# A nanobody at the strand edge of a Halomonas enzyme

The starting design is a 117-residue nanobody that lays its CDR3 loop along a strand of its target, 2-amino-4-hydroxy-6-hydroxymethyldihydropteridine diphosphokinase from an unclassified Halomonas.

Target sequence: MSLVCLSLGSNVDPATHLGACFEALTRTFDAVRISRVFESEPVGCQAAVNFFNAVVAFESDWSPQALNAWTKAQEAALNPRAPRSRHAPRALDIDLLSVGDTCADFEGFTLPRQDITHYAFVLKPLAELLPNERHPRCKTPYATLFARADFSDQPLWPVAFSFRGVAISP

Starting binder: QVQLVESGGGLVQSGDSLRLSCTASGRISDIAYAGWYRQAPGKRRELVADITDEGDTNYADSVKGRFTISRDNTKDTVYLQMNSLKPEDTAVYYCNAFLLRGRGYYWGKGTQVTVSS

Co-folded model of the target and the binder:
């Protein structure tokens, strides 16, 4: 059993898409912990639509490759093929951040994912959910990593969000 | 660690009643959501009934009027009263709950309900 962390993001109907992601996670895995939901402005993107972001954590004995494949299957299921359109495509991102202390390159992904230290919309919810958990490579607690980071150019704020009638982000 | 334990399942005849209980070990006074799910052989796990911390309930159409979900916070327990049982209700019944302390959703191990004709 290893602690698995995922990053979730949506900028198209995020209440529906994040809710569907939480549903799939809680039906597949046990003891699924869910951070608050945050809103962020897209950096360098001309689409004026903000992202909703969250982090989830659970324990699993699945391999990193099986977990990554599962995330890609959920992305495909939750992002139905849109007709060809001039509108911006909907996005649902499910990224595998870490599997226990694994530090390795796999086909198509790397653990731990660099996003953990690069983006406020990953590290802030991760540090709130797992403040004392250590980064697999540098061994620093996530709360400490967040306290040392300078994310002044990455505006981020919590937003209200409910799942199954529970305000997981009040 | 927190564990959810279901009890009250068994073998009964059509028309009988059963009451399922779901109790968390440890500090379960912080249950904010609870639901009962069931899985028949070869089928997906489906929602049967759930209840929020505000007391709002929801039921699957197939069980409306026959099943009642309730909670007793003084006993840290969620109940499913199942009346007028049918063979189609045969399944493993699972408790699912959101626990505020860990900010997580937990599953019980399930309890078998078998309804013979």
């Amino acid at each position: 059993m290893s602690l698995v962390c995922l990053s979730l993001g949506s900028n198209v109907d995020p209440a529906t898409h994040l809710g569907a992601c939480f549903e799939a996670l809680t039906r597949t895995f046990d003891a699924v912990r869910i951070s608050r939901v945050f809103e962020s402005e897209p950096v360098g993107c001309q689409a004026a639509v903000n992202f909703f972001n969250a982090v989830v954590a659970f324990e699993s004995d699945w391999s990193p490759q099986a977990l990554n494949a599962w995330t890609k299957a959920q992305e495909a299921a939750l992002n139905p093929r849109a007709p060809r359109s001039r509108h911006a495509p909907r996005a649902l991102d499910i990224d595998l951040l870490s599997v226990g202390d694994t530090c390795a390159d796999f086909e198509g992904f790397t653990l731990p994912r660099q996003d953990i230290t690069h983006y406020a919309f990953v590290l802030k919810p991760l540090a709130e959910l797992l403040p004392n958990e250590r980064h697999p490579r540098c061994k620093t607690p996530y709360a400490t990593l967040f306290a040392r980071a300078d994310f002044s150019d990455q505006p981020l704020w919590p937003v209200a969000f409910s799942f199954r009638g529970v305000a997981i982000s009040p | 660690q927190v564990q959810l334990v279901e009890s009250g399942g068994g073998l009964v005849q059509s028309g009988d009643s059963l009451r399922l209980s779901c109790t968390a070990s440890g500090r379960i006074s912080d249950i904010a959501y609870a639901g009962w799910y069931r899985q028949a052989p070869g089928k997906r796990r489906e929602l049967v009934a759930d209840i929020t911390d505000e007391g709002d309930t929801n039921y699957a159409d197939s069980v409306k009027g026959r099943f009642t979900i309730s909670r007793d916070n003084t006993k840290d327990t969620v109940y499913l009263q199942m009346n007028s049982l049918k063979p189609e209700d045969t399944a493993v019944y699972y408790c699912n709950a959101f626990l505020l302390r860990g900010r997580g959703y937990y599953w019980g191990k399930g309890t078998q309900v078998t309804v013979s004709s």

Numbering runs sequentially along each chain and follows no antibody scheme. The binder's R103 and Y105 pair backbone to backbone with the target stretch from A31 to I34. Its A32, Y33 and F98 gather around target V166, while framework residues reach target T26, R27 and D30.

All structures and binding effects here are computed; none of these binders has been made or measured. Each step mutates the template, meaning the best binder so far.

## CDR3 and its neighbours

Following G to A at position 104, where glycine only grazes target V32 and R33, how does the binder compare with the template?

It is predicted to bind far better, and it becomes the template. A104 rests against target R33, although the binder's Y105 loses a hydrogen bond to the backbone of target F163. The methyl group probably fills a small gap, and it may also stiffen the backbone between the strand-pairing residues.

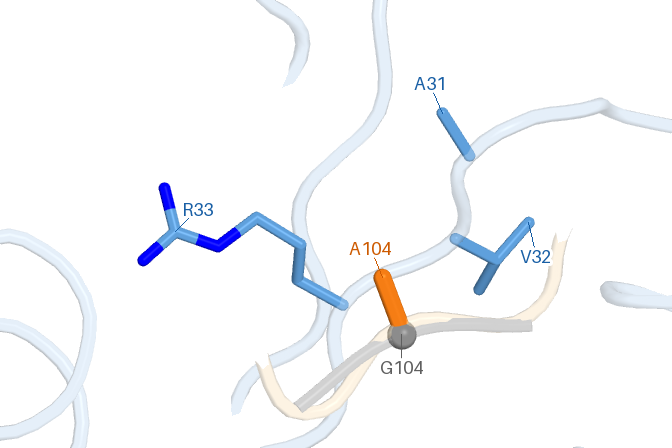
G to A at position 104 beside target A31, V32 and R33, with the old side chain gray, the new one orange and target residues blue. These views use one predicted model apiece and draw its polar contacts as dashes; the discussion ignores those that don't recur across predictions.

Does the binder do better with A to P at position 32 and Y to L at positions 105 and 106? A32 touches target V166, and Y106 target A31. Y105 lies against target T26, I34, F163 and R164 while pairing with the strand.

No, predicted binding is far worse, and no reliable pose emerges. Leucine may be too small to replace the ring at 105, or proline may distort CDR1, but the effects cannot be separated.

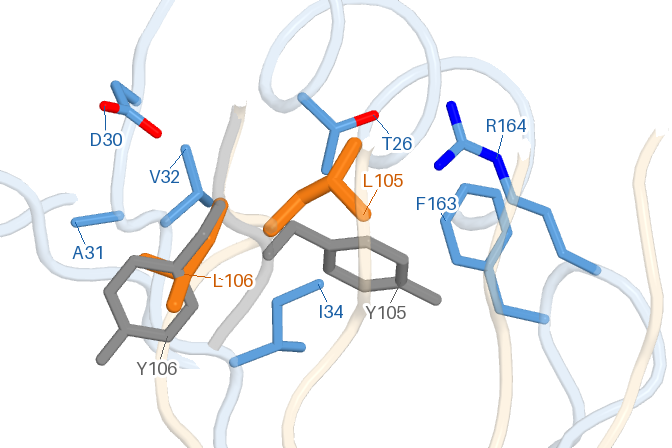
Y to L at positions 105 and 106, overlaid on the template's pose, with target residues including T26, A31, I34 and F163.

Should I prioritize R to A at position 103? This arginine pairs its backbone with target I34 and also hydrogen-bonds to the backbone of target I34, S35 and I168.

No, deprioritize it; predicted binding falls. A103 merely brushes target V32 and R33, and the binder's A32, Y37 and F98 lose contacts, though Y105 regains its bond to target F163. The long arginine, with its hydrogen-bond donors, seems to anchor the loop and help seat the rest of the binder.

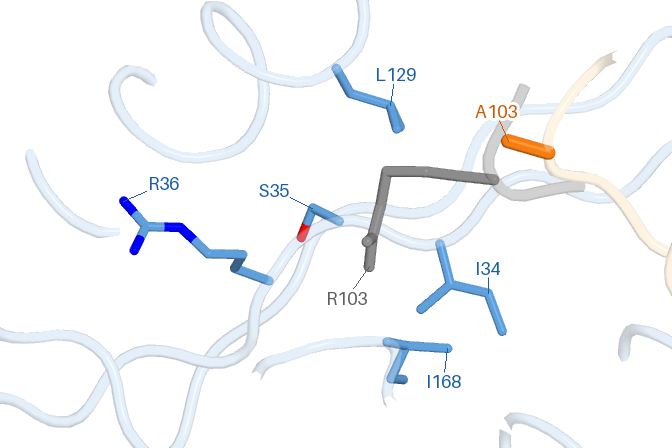
R to A at position 103, with target I34, S35, R36, L129 and I168.

How does the binder compare after F to L at position 98, R to Y at position 103 and Y to H at position 105? F98 covers target V166 and I168, while R103 and Y105 hold the target strand.

It is expected to bind far worse than the template, and its placement is uncertain. Tyrosine probably cannot reproduce arginine's hydrogen bonds, and the smaller residues at 98 and 105 offer less surface to bury. Any of these could contribute.

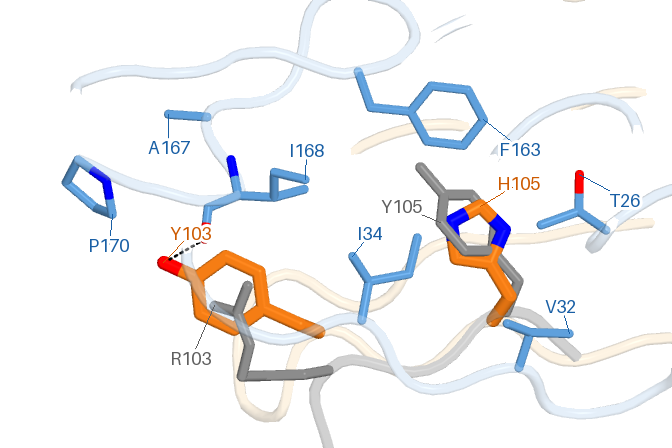
Y to H at position 105 and R to Y at position 103, with target residues including T26, I34, F163 and I168.

Is binding better with D to S at position 30 and R to I at position 103? The binder's D30 has no lasting target contact, whereas R103 bonds to target I34, S35 and I168.

No, it is computed to be far worse, with no dependable pose. Isoleucine's side chain cannot donate hydrogen bonds, which makes it the likelier cause, though the serine is not tested alone.

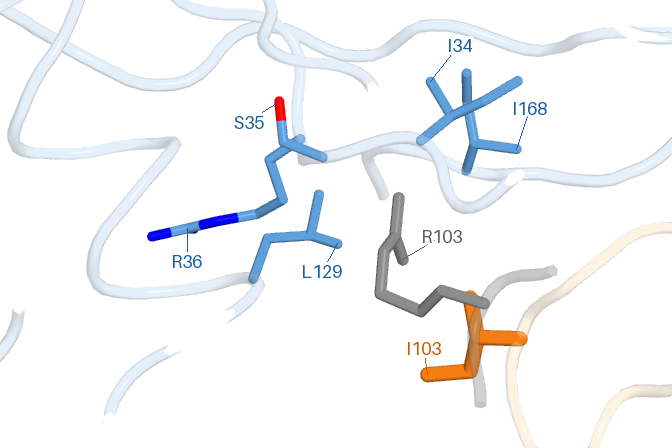
R to I at position 103, with target I34, S35, R36, L129 and I168.

## Across the three CDR loops

Should I prioritize Y to E at position 33, T to H at position 52 and A to E at position 104? In the template, these residues lean on target R164, G165 and R33, respectively.

No; predicted binding falls sharply, and the binder finds no clear position. Glutamates near target arginines might look attractive, but these sites may depend more on close fit than on opposite charge.

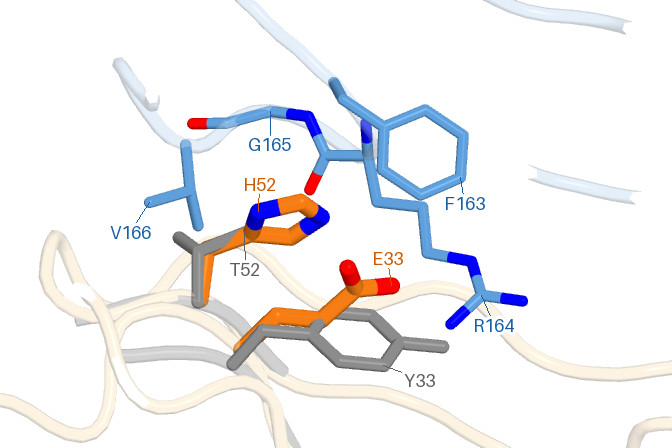
Y to E at position 33 and T to H at position 52, overlaid on the template's pose, with target F163 through V166.

Following I to L at position 28, N to T at position 58 and G to Q at position 102, how does the binder fare? I28 and N58 make no consistent target contact, and G102 has a backbone hydrogen bond with target R33.

It is predicted to bind better, and all three mutations enter the template. L28 and T58 remain off the interface, while Q102 loses the hydrogen bond and only skims target R33. The contacts do not explain the gain.

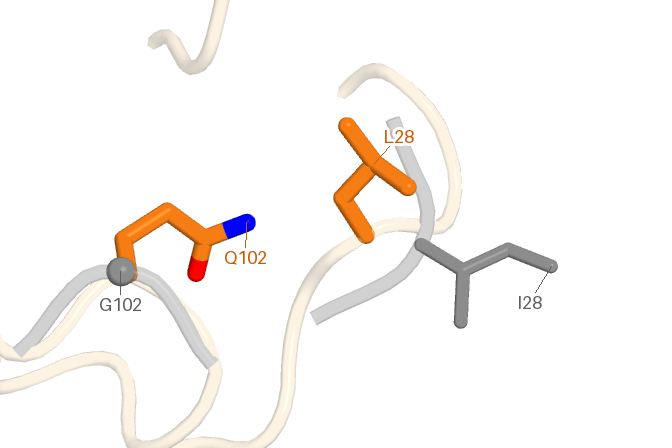
G to Q at position 102 and I to L at position 28, with no target residue near enough to draw.

## Around target V166 and R33

Does the binder do better with F to N at position 98, where the ring lies on target V166 and I168?

No, modelled binding is far worse, and no trustworthy pose remains. A small polar amide is probably a poor partner for these two hydrophobic side chains.

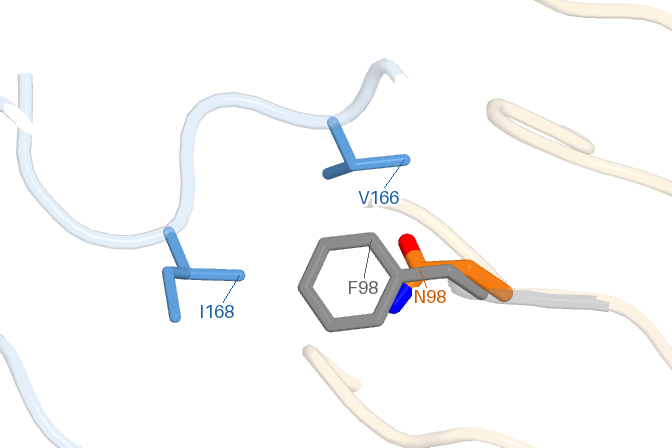
F to N at position 98, with target V166 and I168.

Should I prioritize A to K at position 104, where alanine sits against target R33?

No, set it aside; expected binding drops steeply, with no settled pose. Lysine probably crowds a site suited to a methyl group, and it brings a positive charge close to the target's arginine.

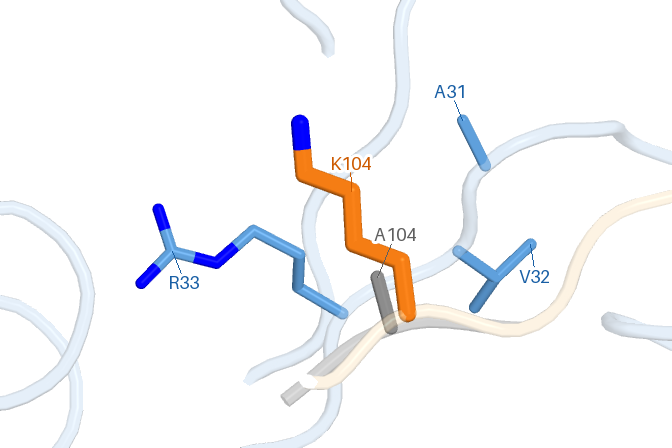
A to K at position 104, with target A31, V32 and R33.

How does the binder compare after A to V at position 32 and N to S at position 96? A32 contacts target V166, and N96 hydrogen-bonds to target R164.

It is predicted to bind far worse. V32 still meets target V166, but S96 scarcely reaches target R164. A restored bond from Y105 to target F163 and new packing of W107 against target T26 do not compensate. The lost bond at 96, extra bulk at 32, or both may be responsible.

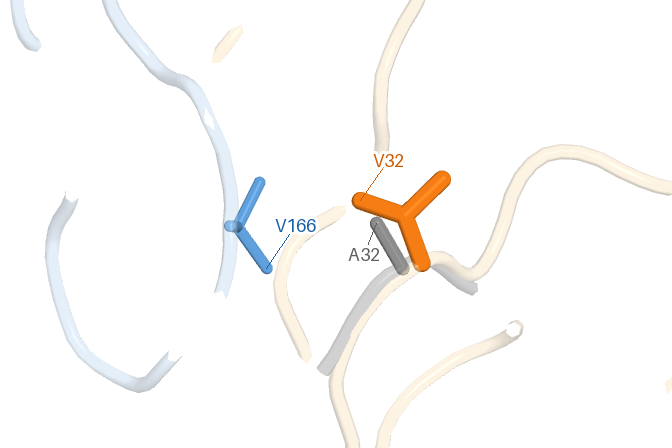
A to V at position 32, with target V166.

Is binding better with A to E at position 32, replacing only the alanine that touches target V166?

No, the prediction is far worse. E32 keeps that contact, and the binder's A104 and W107 gain packing against target A31 and T26, respectively. Holding a charged group against a hydrophobic valine probably costs more than the added contacts return.

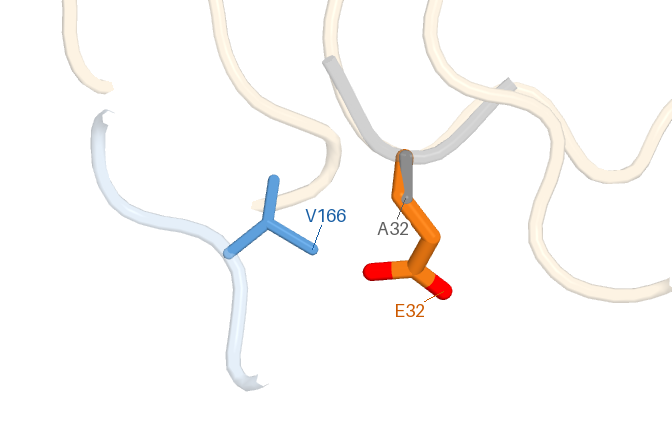
A to E at position 32, with target V166.

Should I prioritize F to M at position 98 with Q to W at position 102? F98 presses on target V166 and I168, while Q102 hardly meets target R33.

Yes; predicted binding rises, and both mutations join the template. W102 restores the backbone hydrogen bond with target R33, while M98 only brushes target I168. The recovered bond may outweigh the lost packing, and methionine, unlike asparagine, keeps position 98 hydrophobic. Neither mutation can be credited alone.

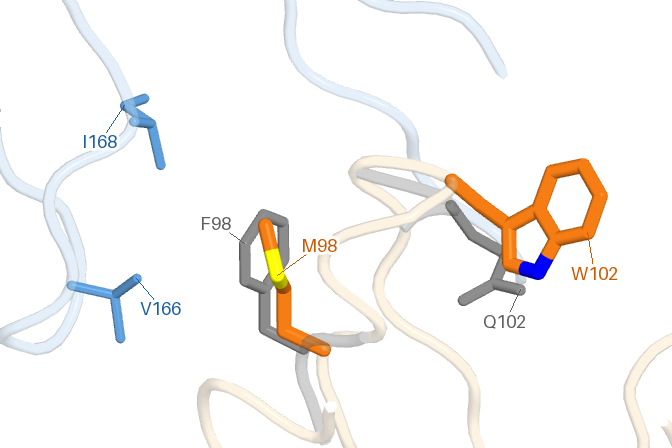
F to M at position 98 and Q to W at position 102, with target V166 and I168.

## Along the target strand and the R164 loop

Following Y to L at position 33, A to R at position 104 and Y to S at position 105, how does the binder compare? Y33 touches target R164, A104 target R33, and Y105 target T26, I34 and F163.

It is computed to bind far worse, and it cannot be placed reliably. Serine probably leaves the ring's site empty, while arginine at 104 may bring the same difficulties as lysine.

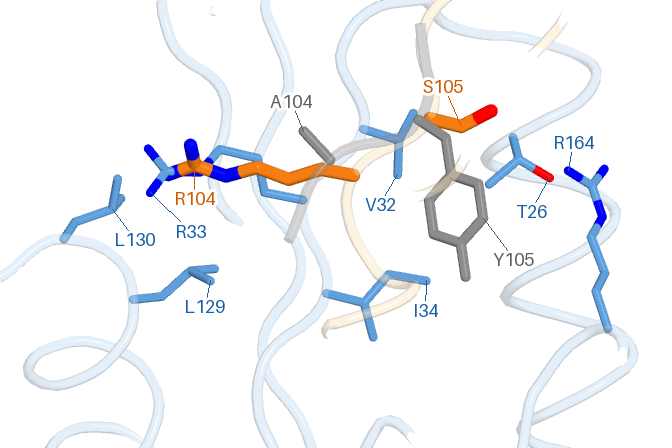
Y to S at position 105 and A to R at position 104, overlaid on the template's pose, with target residues including T26, R33 and I34.

Does the binder do better with A to P at position 104 and Y to Q at position 105? A104 abuts target R33, and Y105 pairs with target A31 and V32 alongside its ring contacts.

No, predicted binding is far worse, without a convincing pose. Proline may bend the backbone out of strand pairing, and glutamine lacks tyrosine's broad aromatic face.

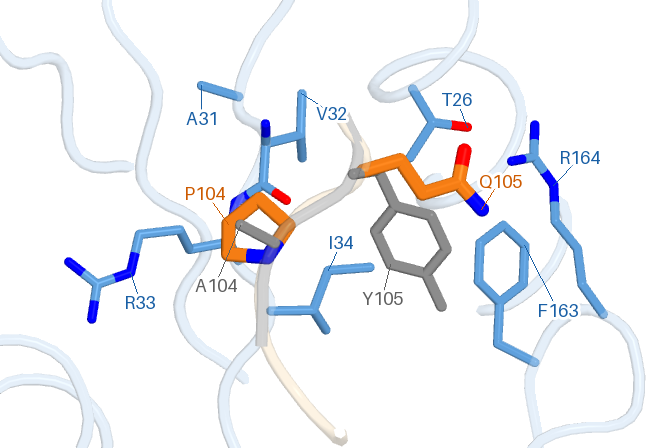
Y to Q at position 105 and A to P at position 104, overlaid on the template's pose, with target residues including A31 through I34.

Should I prioritize T to Y at position 52 and R to L at position 103? T52 rests on target G165, and R103 bonds to the backbone of target I34, S35 and I168.

No; expected binding falls a long way, and the pose is unresolved. Leucine lacks arginine's hydrogen-bond donors, and tyrosine may be too bulky against the target loop.

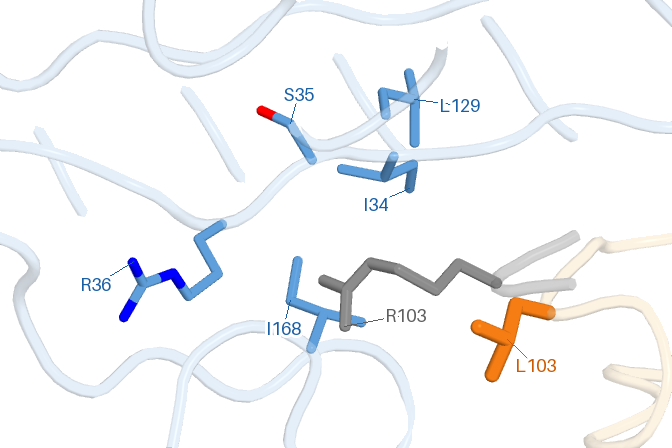
R to L at position 103, with target I34, S35, R36, L129 and I168.

How does the binder fare after Y to I at position 33, N to Q at position 96 and Y to K at position 105? Y33 and N96 both engage target R164, and Y105 nestles among target T26, I34 and F163.

It is predicted to bind far worse than the template, with no well-defined pose. Lysine probably suits that largely nonpolar site poorly, and the other mutations may disturb the hold on target R164.

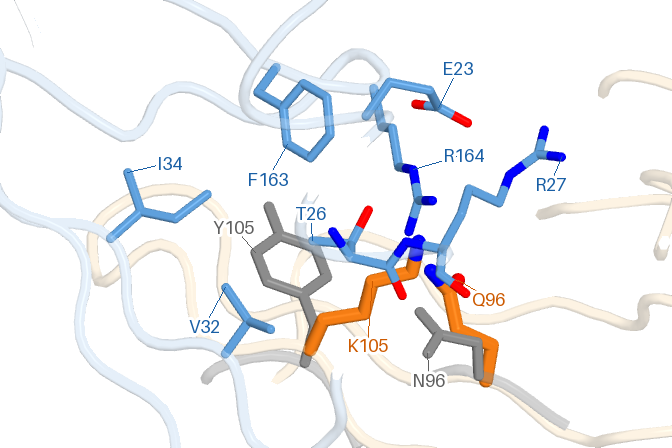
Y to K at position 105 and N to Q at position 96, overlaid on the template's pose, with target residues including T26, I34, F163 and R164.

## The whole interface

The best design carries I to L at position 28, N to T at position 58, F to M at position 98, G to W at position 102 and G to A at position 104. It is predicted to bind far better than the start, and its interface is modelled with confidence.

Final binder: QVQLVESGGGLVQSGDSLRLSCTASGRLSDIAYAGWYRQAPGKRRELVADITDEGDTTYADSVKGRFTISRDNTKDTVYLQMNSLKPEDTAVYYCNAMLLRWRAYYWGKGTQVTVSS

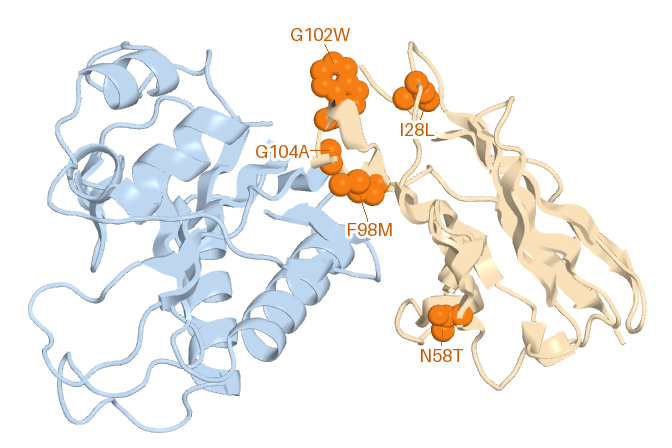
The final complex, with the target pale blue, the binder pale orange and side chains that differ from the start as orange spheres.

What does this target want from a binder?

The predictions favor a CDR3 that pairs with the target strand from A31 to I34. They favor arginine at binder position 103 for hydrogen bonds to the target backbone, and a small alanine at 104 against target R33. Tyrosine at 105 appears to suit target T26, I34 and F163, although it is only ever replaced alongside other mutations.

Around this core, the favored binder keeps a small nonpolar residue at 32 and a hydrophobic one at 98, with M98 and W102 supported as a pair. It retains Y33, Y37 and N96 at target R164, T52 at target G165, and framework contacts from R45 and W107 to target T26, R27 and D30.

The predictions argue most directly against glutamate at 32, asparagine at 98, lysine at 104 and removing the arginine at 103. Combinations that replace the tyrosine at 105, or put charge or proline at 104, are also disfavored.